Designing a minibinder against a Lactobacillus glycosyl transferase domain

How does a small protein hold on to a surface that mixes exposed backbone, greasy side chains and charges? Burying the greasy parts is generally favorable, but every polar group taken out of water needs a new partner. That is the problem posed by our target, a glycosyl transferase family 1 domain-containing protein from Lactobacillus amylovorus.

Here is the target: MNILNRVNNLGKKKMNKLANYKVATSIEAAKWMFGKNITPNDVLISRNGINIEKYQFNSLYRSQIREKYNINDQTTLFGFVGVLQERKNPIFAIKVFSSIIKLHPDSKLVLIGKGELEKEVNDEINKLNLKDKVILIPYTNVVNKWYSAMDVLLFPSKYEGLPLTLIEAQVADLYIFASDRLPKDVYVTERIQGLSIKNIDIWIDEIKKVSYKNINQRNMPNTKLLKYSDYVQAQKIKQYIS

And here is our starting binder, 68 residues long: RYVVFVAYDELSDEYYYLLSDLDDVDFTEESVRAAFARQMIEQGLEDDEDADGEPFIRLVGFVVIDRR

All the structures and outcomes here are computed, and none is measured in an assay. We compare each design with the best so far, which we call the parent. Mutations are always in the binder, as is any residue I don't assign to the target.

1. With Glu10→Ile, Leu59→Phe and Ile65→Met, predicted target engagement is reduced relative to the parent. On strand 3, Met65 adds packing against target Met15 and Ala19, but position 59 loses its backbone hydrogen bond to target Asn48. Loop position 10 gives up its salt bridge to target Arg87, and the binder shifts. The polar losses may outweigh the added packing.

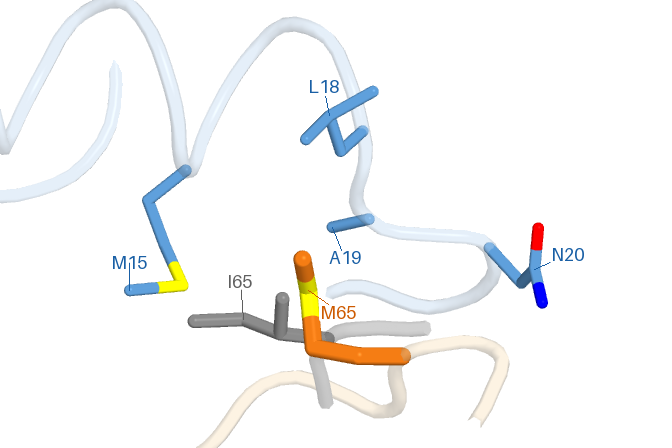
Ile65→Met beside target Met15, Leu18 and Ala19, with the old side chain gray, the new one orange and target residues blue. Only one of the repeated predictions is pictured each time, with dashes for its possible hydrogen bonds; only those that persist from model to model count as bonds in the text.

2. Leu19→Glu makes essentially no change in predicted binding. This strand 2 leucine only grazes target Asn2, so there seems little to lose. Glutamate rests against target Met1 instead, and we keep the parent.

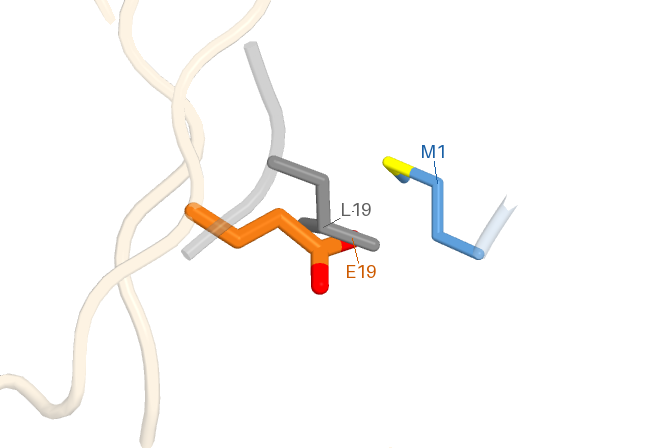
Leu19→Glu near target Met1, with the old binder overlaid on the new pose.

3. Predicted affinity after Tyr17→Ser and Ser31→Gly is reduced. On strand 2, Ser17 keeps the backbone pairing with target Asn5 but loses tyrosine's packing against target Arg6, Val7 and Gly11. Position 31 loses its light touch on target Asp230 and Ala234, and the binder moves. This design alone cannot tell us which mutation matters.

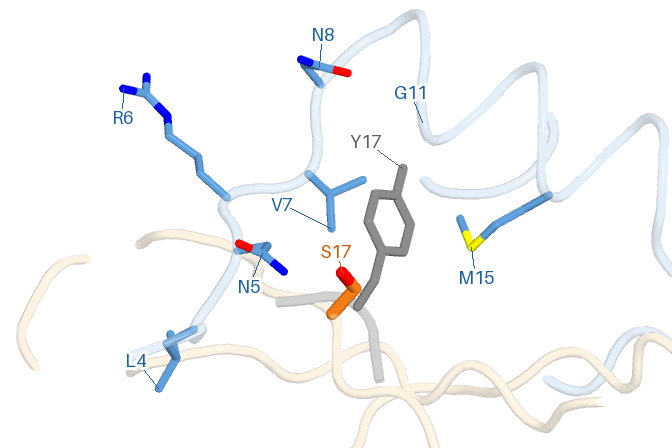
Tyr17→Ser beside target Asn5, Arg6, Val7 and Gly11.

4. Val6→Ile with Arg33→Gly lowers modelled engagement. Val6, on strand 1, nestles against target Met15, Trp32 and Met33, whereas the larger isoleucine keeps only Met33. In the helix, glycine removes a hydrogen bond to the backbone of target Gly49. Either loss could be responsible.

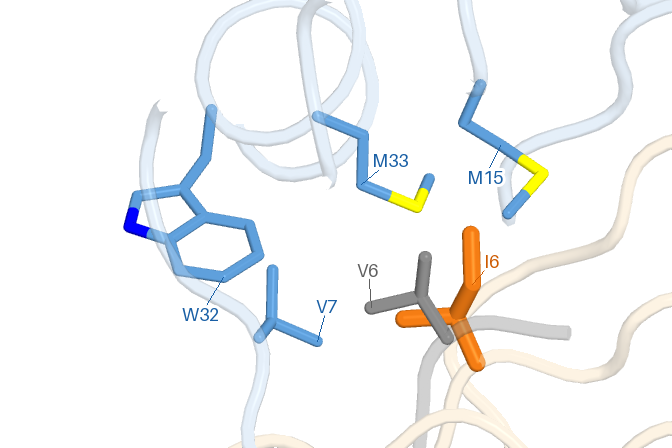
Val6→Ile among target Met15, Trp32 and Met33.

5. Tyr17→Ser alone gives a better predicted binder, our new parent. Tyrosine's side-chain contacts go, but the pairing with target Asn5 stays, and Leu19 now pairs with the backbone of target Ile3. Binder Leu18 also gains packing against target Asn2, and Val4 against target Met15. Perhaps the smaller residue lets the strands zip together further. By comparison, design 3 now implicates Ser31→Gly, possibly because glycine destabilizes the helix.

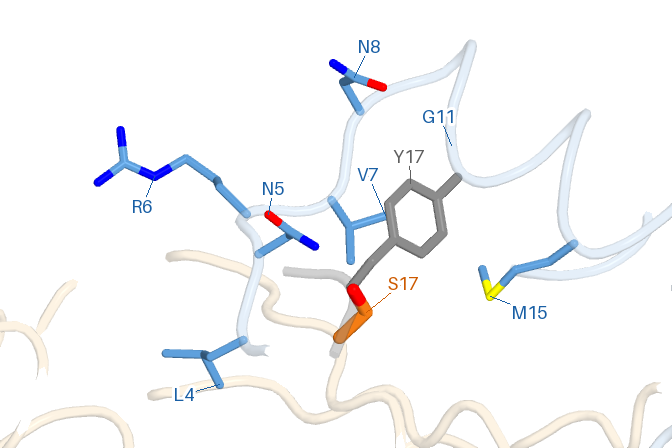
Tyr17→Ser alongside target Leu4, Asn5, Arg6 and Val7.

6. Predicted affinity after Leu19→Phe and Gln39→Ala is sharply reduced. Phe19 loses the backbone pairing with target Ile3, while alanine in the helix gives up glutamine's packing against target Asn2 and Leu4. Both losses fall on the target's N-terminal segment.

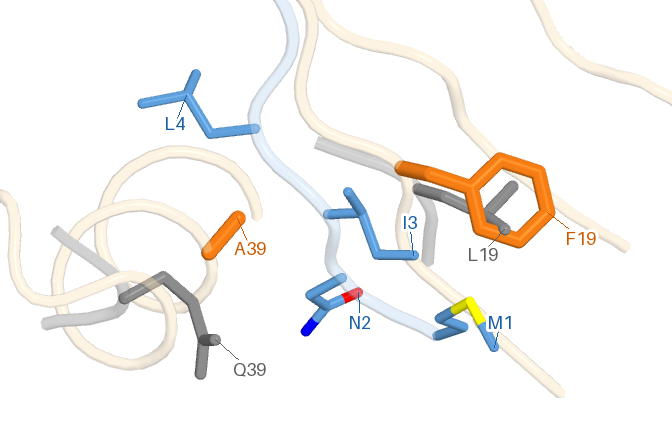
Leu19→Phe and Gln39→Ala near target Asn2, Ile3 and Leu4.

7. With Leu18→Ala, Ile65→Val and Arg68→Ile, computed engagement falls far below the parent's. Val65 still meets target Leu18, and position 68 has no lasting contact either way. Ala18, however, lets go of target Asn2 and Leu4, the binder shifts, and Leu19 unpairs from target Ile3. That makes Leu18→Ala the likeliest cause, although it isn't isolated.

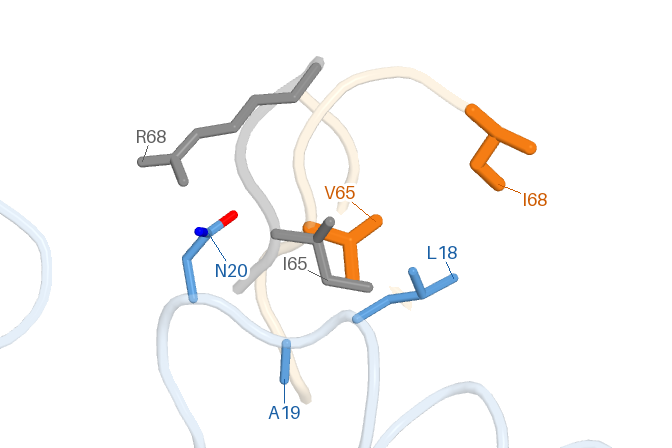
Ile65→Val and Arg68→Ile with target Leu18, Ala19 and Asn20.

8. Ser17→Leu, Leu19→Ser and Gln43→Met give a much worse predicted binder. Leu17 adds packing against target Val7, and Met43 reaches from the helix to target Ile3. Yet position 19 loses its backbone pairing and the binder is displaced. Extra hydrophobic contact apparently cannot replace a well-seated strand.

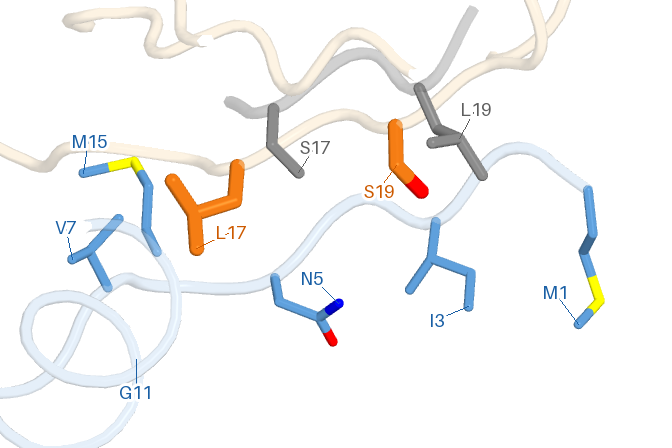
Ser17→Leu and Leu19→Ser near target Ile3, Asn5 and Val7, with the old binder overlaid on the new pose.

9. Predicted affinity after Pro55→Thr and Leu59→Ile is improved, and both carry forward. Thr55, in a loop, only brushes target Val81 and Val143. Ile59 keeps the backbone hydrogen bonds to target Thr25 and Asn48 but loses packing against the former, while neighboring Arg58 picks up target Leu162 and Leu164. The mutated residues' own contacts don't explain the gain.

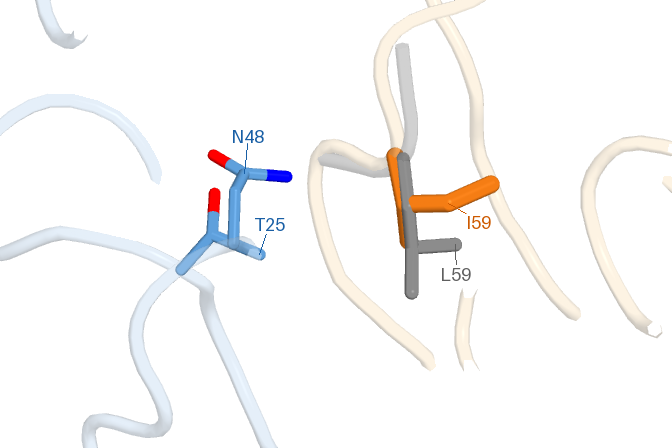
Leu59→Ile beside target Thr25 and Asn48.

10. Glu10→Arg, Phe27→Tyr and Arg58→Asp greatly reduce modelled engagement. Reversing the charge at position 10 trades salt bridges to target Arg87 and Lys88 for one to target Glu168. Tyr27 loses target Ala234, and Asp58 merely skims the surface. We can't apportion the damage among them.

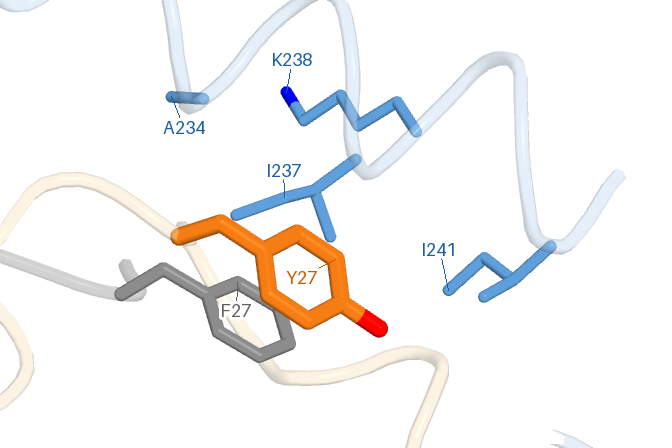
Phe27→Tyr against target Ala234, Ile237, Lys238 and Ile241.

11. Phe27→Leu with Phe56→Tyr leaves predicted binding about the same, so the parent stays. Leu27 hardly reaches the target helix bearing Ile237 and Ile241, where the ring sat. In another loop, Tyr56 adds a hydrogen bond to the backbone of target Lys114. A loss and a gain may be cancelling.

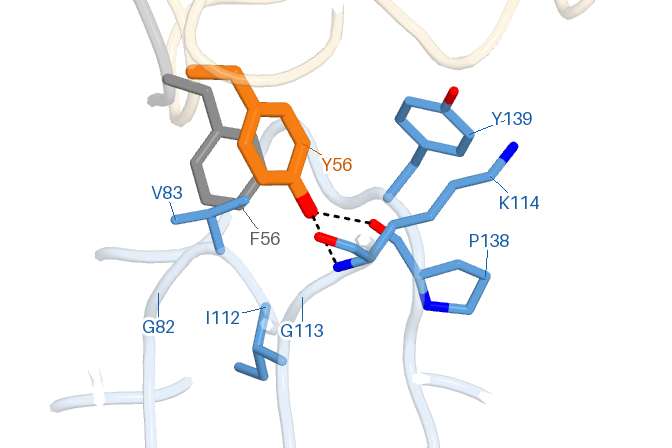
Phe56→Tyr near target Gly82, Val83 and Lys114.

12. Expected affinity after Arg1→Lys and Gln43→Val is roughly unchanged. Lys1 drops the hydrogen bond to the backbone of target Ile241, and Val43 retains only a faint contact with target Leu4. Neither interaction looks essential, and neither mutation is kept.

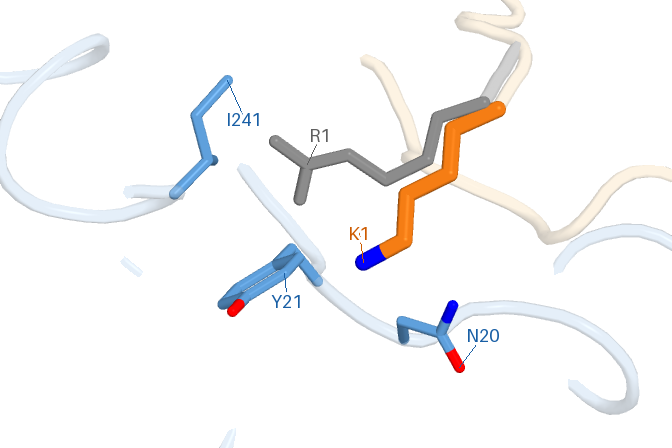
Arg1→Lys with target Asn20, Tyr21 and Ile241.

13. With Asp66→Glu, computed engagement is comparable to that of the parent, which we retain. This loop residue hydrogen-bonds to target Asn20 through its backbone, which may be why a longer acid makes little difference.

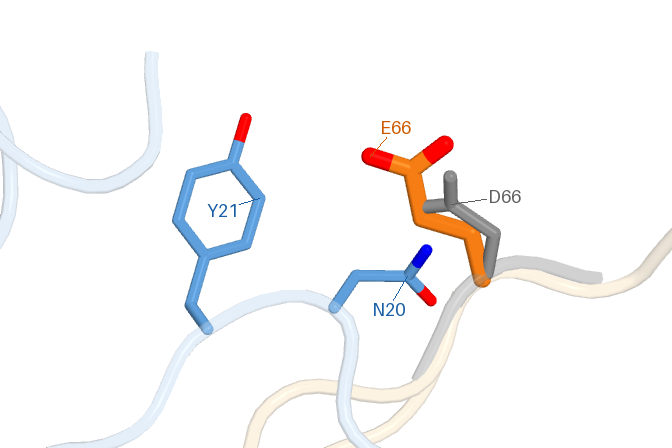
Asp66→Glu beside target Asn20 and Tyr21.

14. Arg58→Ser brings no real change in predicted binding and isn't kept. Strand 3 loses contact with target Leu162 and Leu164, while Arg33 gains a salt bridge to target Glu168. Arg58's contacts seem either dispensable or compensated.

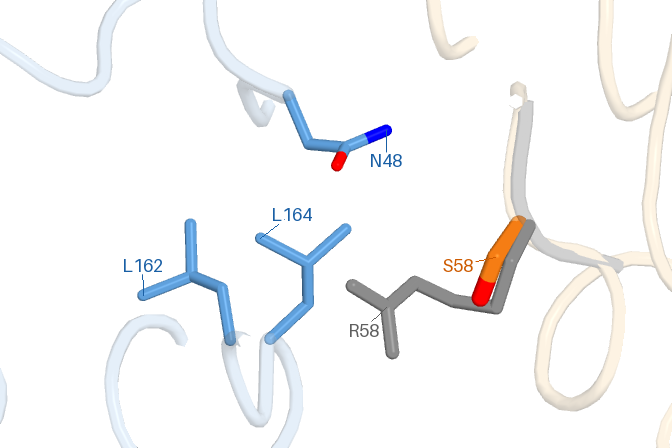
Arg58→Ser near target Asn48, Leu162 and Leu164.

15. Predicted affinity after Glu29→Thr, Thr55→Arg and Phe56→Tyr is improved, giving a new parent. In the helix, Thr29 removes a negative charge near target Asp230 and adds a hydrogen bond to it. Arg55 reaches what threonine could not, forming a salt bridge with target Glu168, hydrogen-bonding to target Tyr55 and lying against target Val143. Tyr56 again finds the backbone of target Lys114. Each is chemically plausible, but the credit belongs to the set.

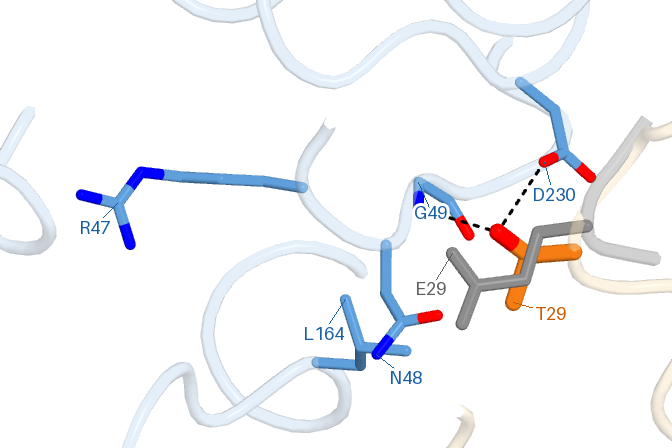
Glu29→Thr among target Asn48, Gly49 and Asp230.

16. Tyr2→Arg, Glu14→Asp and Asp66→Glu leave modelled engagement comparable, and the parent stands. Position 2 has no stable target contact, and Glu66 preserves those with target Asn20. Asp14, on strand 2, gains a salt bridge to target Arg6 without evident benefit, perhaps because water competes for the charges.

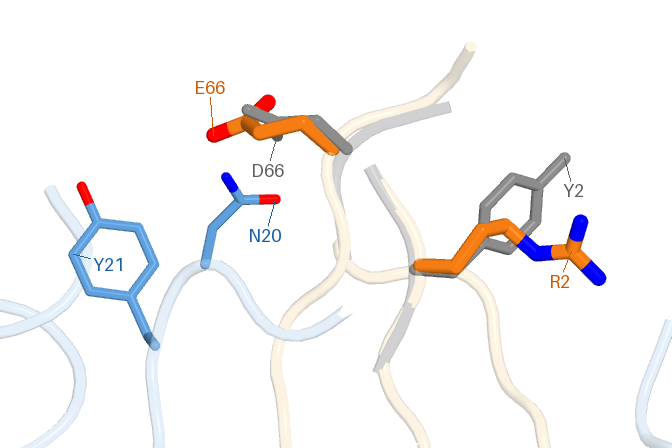
Asp66→Glu and Tyr2→Arg with target Asn20 and Tyr21.

17. Leu18→Glu, Leu19→Phe and Phe36→Tyr make a worse predicted binder. Glu18 and, in the helix, Tyr36 both maintain packing against target Leu4, and Glu18 adds a hydrogen bond to target Asn2. But Phe19 loses the pairing with target Ile3, as in design 6, making it our main suspect.

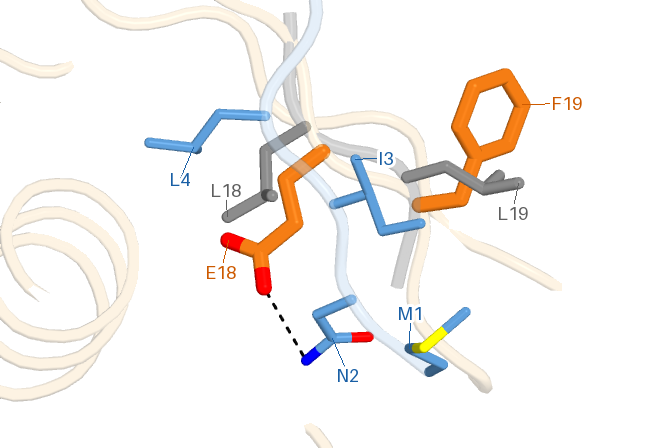
Leu18→Glu and Leu19→Phe beside target Asn2, Ile3 and Leu4.

18. Predicted affinity after Leu22→Gln, Glu30→Asp and Val60→Pro is greatly reduced. The binder cannot be placed reliably, so we must reason from the parent. There, Leu22 grazes target Ile241, Glu30 forms a salt bridge with target Lys54, and Val60 pairs with the backbone of target Thr25 while contacting target Ala29, Trp32 and Met33. Proline lacks an amide hydrogen and could well disrupt that strand.

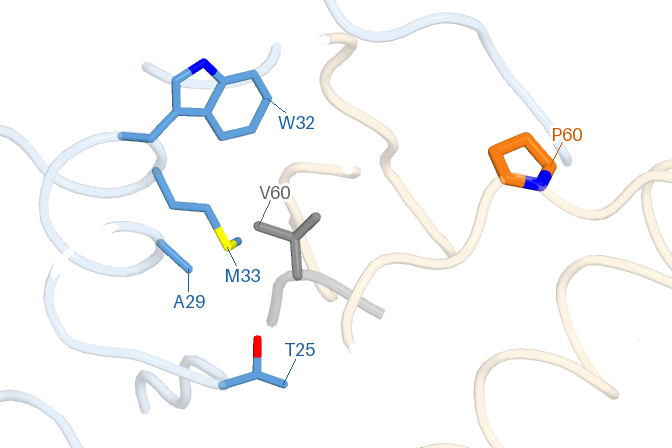
Val60→Pro near target Thr25, Ala29, Trp32 and Met33, with the variant overlaid on the parent's pose.

The best design overall is therefore design 15, carrying Tyr17→Ser, Glu29→Thr, Pro55→Arg (by way of threonine), Phe56→Tyr and Leu59→Ile. It is predicted to bind far better than the start, with a confidently modelled interface.

Here is its sequence: RYVVFVAYDELSDEYYSLLSDLDDVDFTTESVRAAFARQMIEQGLEDDEDADGERYIRIVGFVVIDRR

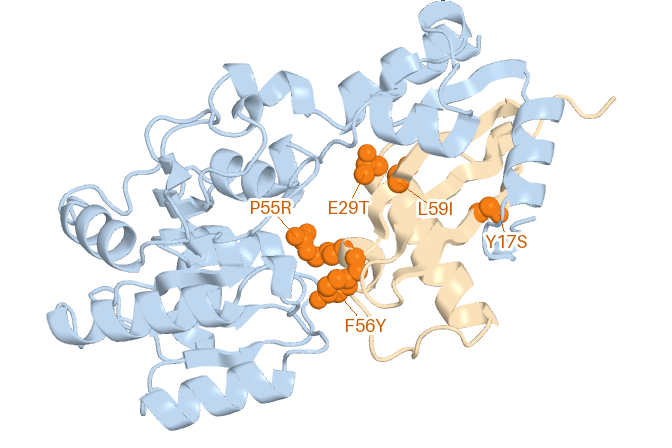
The whole final complex, with the target pale blue, the binder pale orange and side chains that differ from the start as orange spheres.

So what does this target want? The predictions favor backbone pairing along the binder's strands: positions 15, 17 and 19 with target Val7, Asn5 and Ile3, and positions 60, 62 and 64 with the target stretch from Asn20 to Thr25. They favor a small serine at 17, a side chain at 18 long enough to reach target Leu4, and leucine at 19 once that pairing has formed. The best model also keeps valines at 6 and 60 against target Trp32 and Met33, and phenylalanine at 27 against target Ile237 and Ile241.

Around that core, the predictions favor matched polar groups: glutamate at 10 facing target Arg87 and, as a set, threonine at 29, arginine at 55 and tyrosine at 56. They tolerate the changes at 1, 2, 14 and 66, and serine at 58. They disfavor glycine in the helix, proline in strand 3, phenylalanine or serine at 19, and charge reversals at 10 and 58, although those warnings all come from designs carrying several mutations.